The target is the gliding motility lipoprotein GldH from Flavobacteriaceae.

Target sequence: MLKQILAISLLLFCFGACQNKPFYYESKSFDGFWHKDSIAKFEFKAPDTTKNYNFFIHIKNTADYQYSNLFLITAMQFPHGKIIVDTLEYKMAFKDGRLMGQGFGSLKHNKLWYKENLKFNEQGQYQLKIKQAMRKANETNTLAKLKGIEEVGFSFELANPEKS

Starting minibinder: DDDEPPGNQRPAYTRRRDSMSLAEIVAEILREVGDDDDDDDDDDDDIISRLLRLLLIELDAEKFLEEIQ

A model of the two together, with the target as the first chain:
């Protein structure tokens, strides 16, 4: 009896750990470099416009990534043509140079806050474009081939105000 | 201790293109650099290098918006 109760409790614990699926997730893979002219595009329909969502950008990188930060430019196009453009910077490494992100071995996954607790205010199709915006200061003649970025992704999930 | 939540970083810098003038961009960048008042702590490089990089990135954002429209 006690062994069966412990086994059932362990199974219930394992099932509970798999509950946080995003409402939308897509990613684009690169071939060892993210070129400055390579734009990742994501298309999605508005879900329930009365609910709030959290928006995330996903970056998978290898140890070949040579920078402590990452600059991105995003363009969100709304169903009726409004375009919002943002510039974003994220830390990619700790002060000691270790790369941030989850994973063991050579591949790190970074789940980065993009927007928090927002409603989809319009019904219809949205489009998000993401480009890398890394630049060296005073570098005018070098094309930015961003080595070590393997994937860029976008996700959104319900913002649960009762989750505390 | 480093068992932090996975992938929950917030942006160190964020700027919406349609809400800024060039002067406002410069002022914000200078404020951010000024808040980092540790004397021996040159992030990546000097203040001028970060200012120039951010200004060039904001110009890239304006060009990107023009290309979409």
């Amino acid at each position: 009896m006690l062994k069966q109760i412990l086994a059932i409790s362990l199974l219930l614990f394992c099932f509970g750990a798999c509950q946080n699926k995003p409402f939308y997730y897509e990613s684009k893979s690169f071939d060892g470099f993210w070129h400055k002219d390579s734009i990742a595009k994501f298309e999605f329909k508005a879900p329930d416009t009365t609910k709030n969502y959290n928006f995330f950008i996903h970056i998978k990188n290898t140890a070949d990534y040579q920078y402590s930060n990452l600059f991105l430019i995003t363009a969100m196009q709304f169903p009726h043509g409004k375009i919002i453009v943002d510039t974003l910077e994220y830390k990619m490494a700790f002060k000691d140079g270790r790369l941030m992100g989850q994973g063991f071995g050579s591949l790190k996954h970074n789940k980065l806050w993009y927007k928090e607790n927002l409603k989809f205010n319009e019904q219809g199709q949205y489009q998000l474009k993401i480009k890398q915006a890394m630049r060296k200061a005073n570098e005018t003649n070098t094309l930015a081939k961003l080595k070590g970025i393997e994937e860029v992704g976008f996700s959104f999930e319900l913002a649960n105000p009762e989750k505390s | 201790d480093d068992d932090e939540p996975p992938g929950n970083q917030r942006p160190a810098y964020t700027r919406r293109r349609d809400s800024m003038s060039l002067a406002e961009i410069v002022a914000e960048i200078l404020r951010e650099v000024g808040d980092d008042d540790d004397d021996d702590d040159d992030d990546d490089d000097d203040i001028i290098s970060r200012l120039l990089r951010l200004l060039l990135i904001e110009l890239d954002a304006e060009k990107f918006l023009e290309e979409i429209q």

All structures and binding changes described here were computed by a model, not measured.

The first mutant, A12R, scored level with the parent, the best design so far. Ala12 sat in the binder's strand, hydrogen-bonded backbone to backbone with the target's Glu89. Arginine kept that pairing and added a salt bridge to Glu89, perhaps worth little because the binder's Arg50 already supplied one.

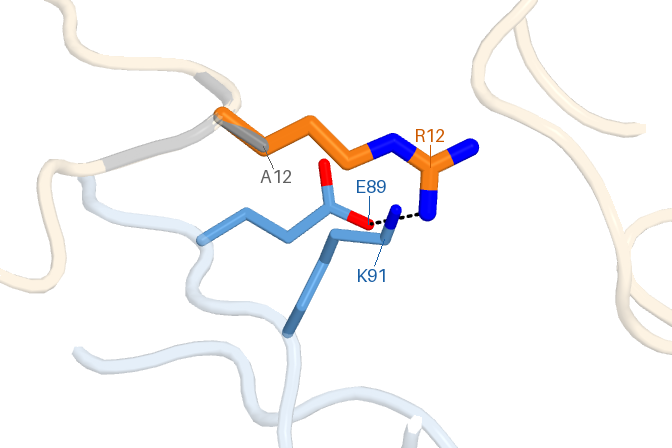
A12R beside the target's Glu89 and Lys91, with the old side chain gray, the new one orange and target residues blue. In every panel, a dashed line is a polar contact in that particular model; some don't hold up in repeat predictions, and the text doesn't count them.

A12N also left predicted affinity about unchanged. Asparagine held the same backbone pairing and side-chain contact with the target's Glu89. With small, polar and charged residues all tolerated, this position seemed to work mainly through its backbone.

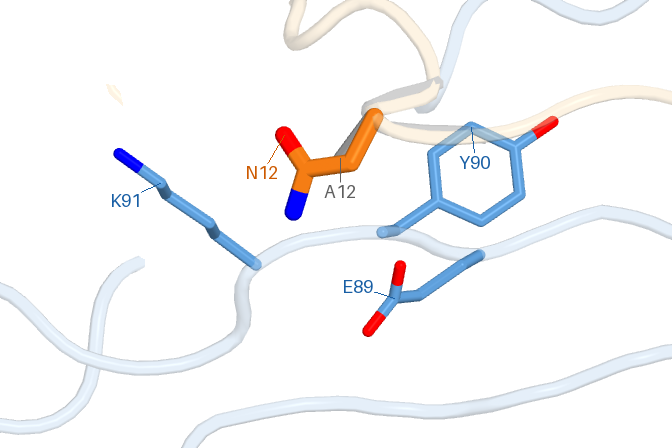
A12N with the target's Glu89, Tyr90 and Lys91.

With E58T, the prediction was again a tie. Glu58, in the binder's second helix, had hydrogen-bonded to the target's Thr87. The shorter threonine made no lasting contact, and the binder's Tyr13 also slipped off Thr87, so these interactions appeared dispensable.

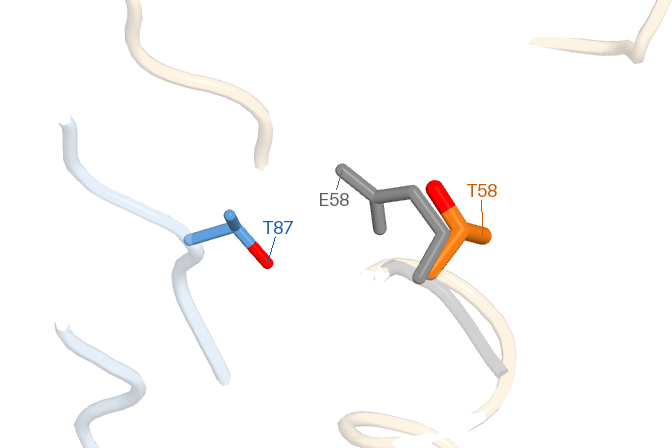
E58T next to the target's Thr87.

L54F scored below the parent. Both side chains rested against the target's Phe71, but the mutant lost the salt bridge from the binder's Arg50 to the target's Glu89, along with Glu58's hydrogen bond to the target's Thr87. The bulkier ring may have nudged the helix out of position.

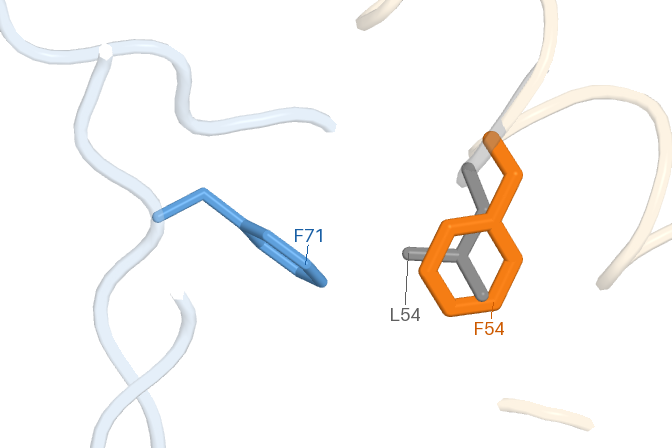
L54F against the target's Phe71.

L52V+R53N+F64W came out about even in the prediction. On the binder's helix, valine gave up a marginal contact with the target's Ala137, and asparagine only grazed Phe71 and Arg135, where arginine had lain against both. Tryptophan occupied Phe64's site among the target's Ile39, Ile73, Ala75, Lys129 and Lys131, and also reached Thr74. Gains and losses could have cancelled.

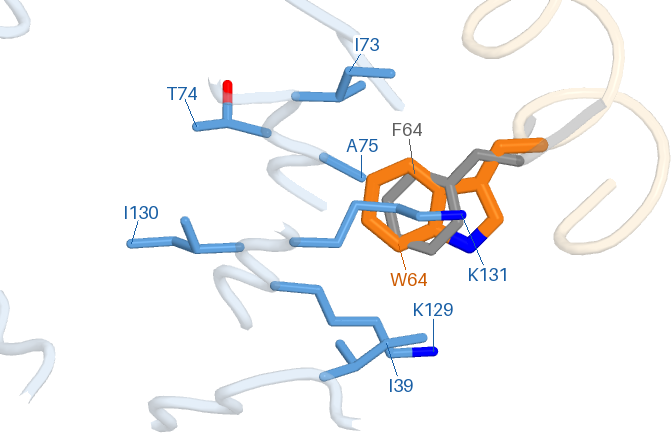
F64W among the target's Ile39, Ile73, Thr74, Ala75, Lys129 and Lys131.

E4H+R10K+F64I scored far below the parent, and the model could not place it reliably. Glu4, in the binder's opening loop, had only brushed the target's Gln102. Arg10, however, had lain against the target's Trp113 and formed a salt bridge with Glu116, while Phe64 had covered a broad patch. Lysine lacks arginine's flat guanidinium group and isoleucine lacks the ring, so either edit could have been costly.

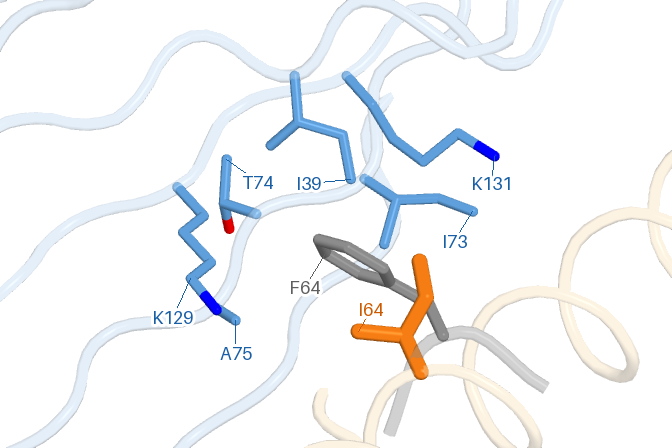
F64I with the target's Ile39, Ile73, Ala75, Lys129 and Lys131.

For F64W alone, predicted affinity was lower. Tryptophan again kept phenylalanine's partners and added the target's Thr74, so lost contacts did not explain the drop; the larger ring may simply have fitted less comfortably. The earlier tie now suggested that L52V, R53N or both had offset this cost.

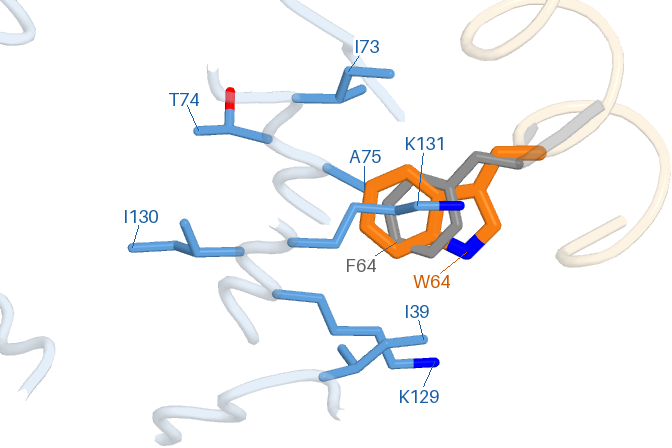
F64W on its own, near the target's Ile39, Ile73, Thr74, Ala75, Lys129 and Lys131.

R17F+L56D+L65T came out behind in the prediction. Phenylalanine, just past the binder's strand, preserved Arg17's backbone bond and contact with the target's Val85. On the helix, aspartate traded Leu56's packing against the target's Arg135 for a salt bridge and touched Thr140, while threonine kept Leu65's contact with Val85 but lost Ile83. Reduced hydrophobic cover may have outweighed the new charge pairing, though no edit could be singled out.

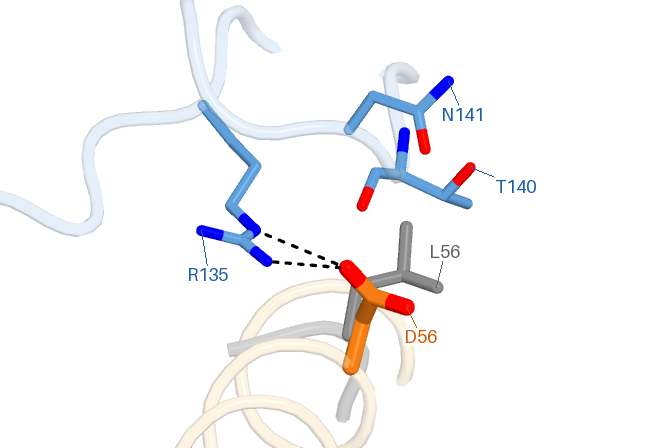
L56D near the target's Arg135, Thr140 and Asn141.

N8F+T14K+R15V scored above the parent and replaced it. Asn8 in the binder's loop had touched the target's Trp113; phenylalanine instead lay against Gln102 and Lys111. The binder's nearby Pro6 gained contacts with the target's Phe94 and Met100, plus a hydrogen bond to Gln102.

In the strand, Thr14 had hardly reached the target, whereas lysine leaned on Leu88 and hydrogen-bonded to the backbone of Tyr114, despite the like charge of nearby Lys115. Val15 kept the backbone pairing with the target's Thr87, and valine generally suits strands. A better-seated loop and a firmer strand were both plausible reasons, but the credit belonged to the set.

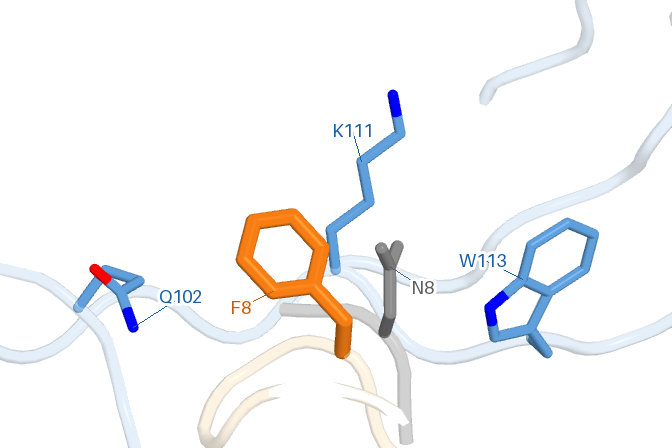
N8F with the target's Gln102, Lys111 and Trp113.

E4R+R17I+E58Q tied with this new parent in the prediction and was not kept. Arg4 reached the target's Trp113, where glutamate had made no stable contact. Ile17 maintained the interactions with the target's Val85, while Gln58 lost the hydrogen bond to Thr87 and scarcely touched it.

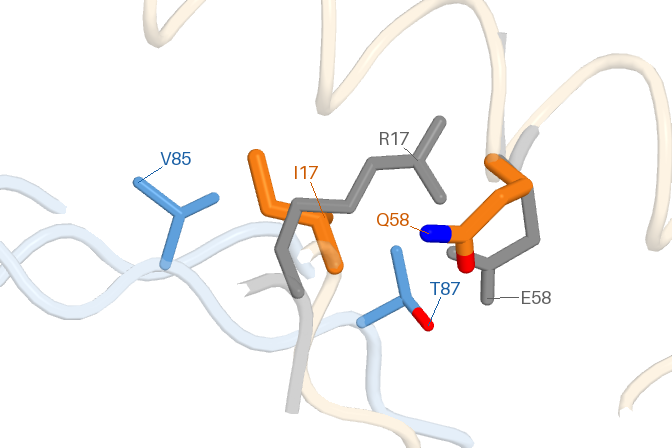
R17I and E58Q beside the target's Val85 and Thr87.

Predicted affinity hardly moved with P6K+G7S+V15L. Lysine surrendered proline's contacts with the target's Phe94 and Met100, and serine lost glycine's backbone bonds to Met100 and Lys111. Leu15 still paired with the target's Thr87. The binder's Gln9 and Ala12 picked up contacts with the target's Lys91 and Glu89, respectively, which may have compensated. The tie also cast doubt on how much Pro6's contacts had contributed earlier.

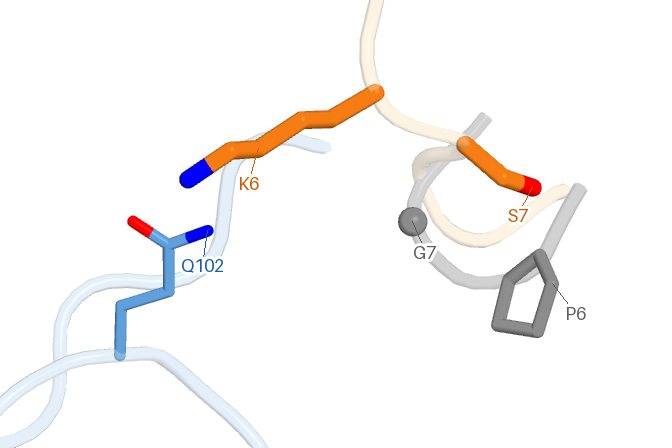
G7S and P6K near the target's Gln102, with the old binder laid onto the new pose.

R17I by itself came out ahead in the prediction and became the parent. Like arginine, isoleucine bonded through its backbone to the target's Val85 and rested against it, but a branched, hydrophobic side chain probably suited that valine and the strand's end better. The binder's Asp18 gained a hydrogen bond to the backbone of Val85, and its Lys14 settled against the target's Tyr114. Earlier, E4R, E58Q or both had apparently masked the benefit.

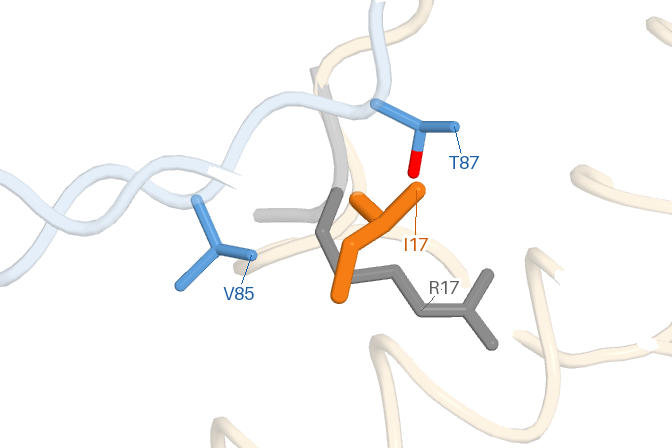
R17I on its own, with the target's Val85 and Thr87.

Predicted affinity was far lower for R10A+A61V+Q69Y, which yielded no trustworthy bound structure. Alanine removed the side chain that had engaged the target's Trp113 and Glu116. Valine added bulk where the helix's Ala61 met the target's Ile73, and tyrosine replaced a terminal glutamine that had only skimmed Ile83. Both mutants that lost their placement had changed the binder's Arg10, making it a suspect, although crowding at position 61 could also have mattered.

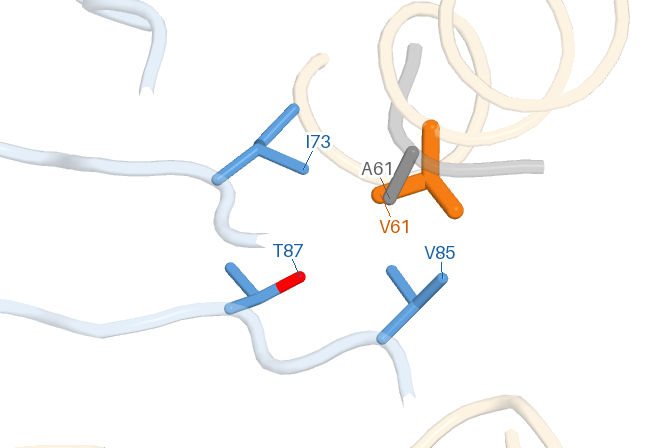
A61V near the target's Ile73, Val85 and Thr87.

D60E scored about the same as the parent. The longer glutamate on the binder's helix kept the salt bridge to the target's Arg135, added one to Lys131, hydrogen-bonded to Thr142 and touched Ile73. The costs of shedding water and pinning down a flexible side chain may have absorbed those gains.

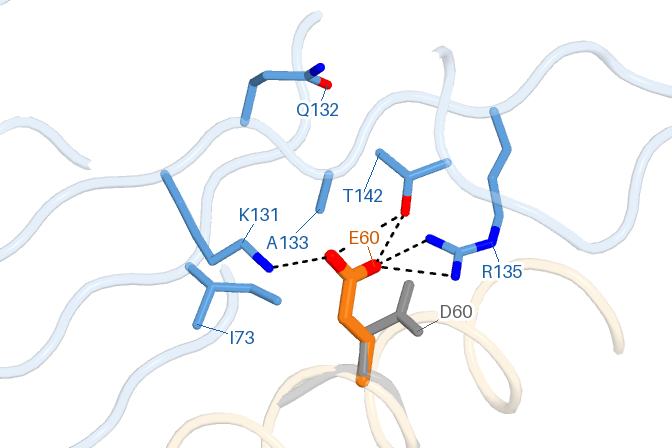
D60E among the target's Ile73, Lys131, Arg135 and Thr142.

R16P fell behind in the prediction. Arg16, at the end of the binder's strand, had lain against the target's Ile84, albeit close to the positively charged Lys82. Proline only grazed the target's Val85 and Asp86, and the binder's Asp18 lost its hydrogen bond to Val85. Proline's constrained backbone and missing amide hydrogen probably disturbed the strand.

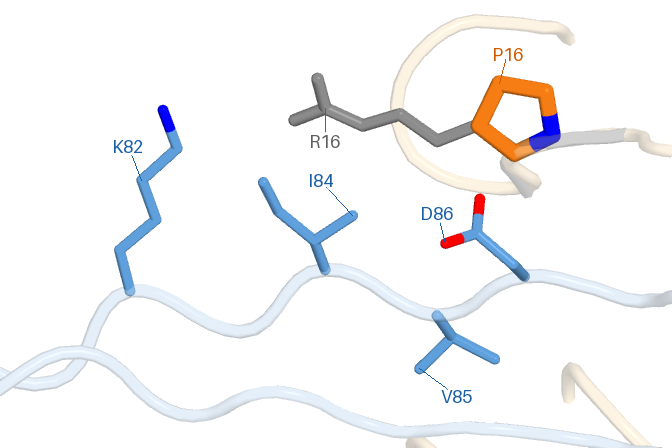
R16P with the target's Lys82, Ile84, Val85 and Asp86.

I68L made no clear difference to predicted affinity. Near the end of the binder's helix, leucine kept the contact with the target's Ile83 and also reached Lys129. Either hydrophobic shape seemed adequate.

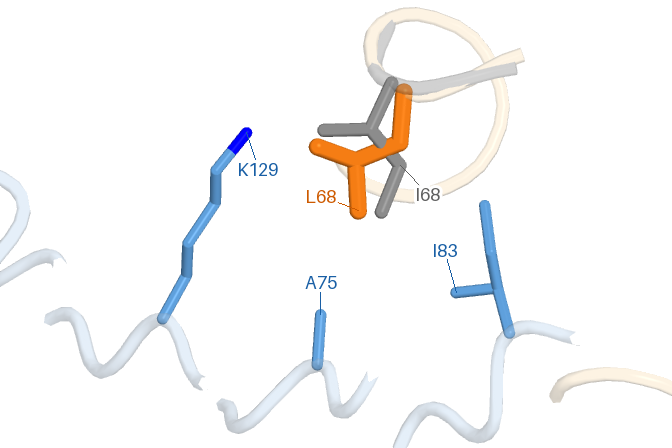
I68L beside the target's Ala75, Ile83 and Lys129.

The best design overall carried N8F+T14K+R15V+R17I and had higher predicted affinity than the start, with a confidently modelled interface.

Final sequence: DDDEPPGFQRPAYKVRIDSMSLAEIVAEILREVGDDDDDDDDDDDDIISRLLRLLLIELDAEKFLEEIQ

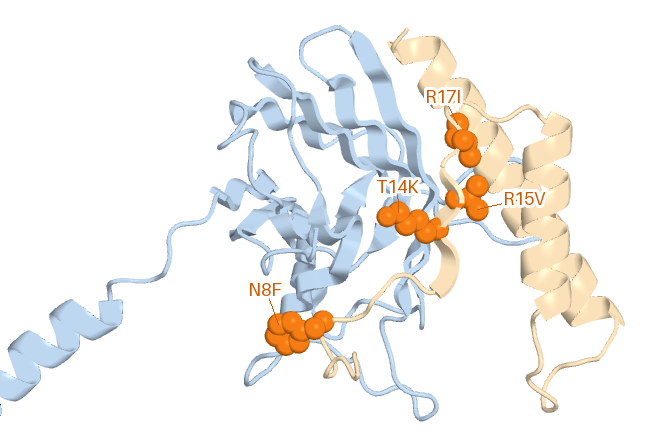
The final complex, with the target pale blue, the binder pale orange and side chains that differ from the start as orange spheres.

Against GldH, the predictions favor a binder strand that pairs with the backbone of the target's Val85, Thr87 and Glu89. Binder position 12 tolerates varied side chains, position 16 should avoid proline, and position 17 prefers isoleucine to arginine. Phe8, Lys14 and Val15 are favored as a group. In the preceding loop, Arg10 is worth keeping for its contacts with the target's Trp113 and Glu116, though it was never changed alone.

On the binder's helix, the predictions favor moderately sized hydrophobic residues: Leu54 against the target's Phe71, Phe64 over Ile73 and Ala75, and isoleucine or leucine at position 68 against Ile83. Keeping Ala61 and Leu65 is the cautious choice, and either acidic residue at position 60 can meet the target's Arg135. Larger rings at binder positions 54 and 64 are best avoided, and extra salt bridges alone brought no predicted gain.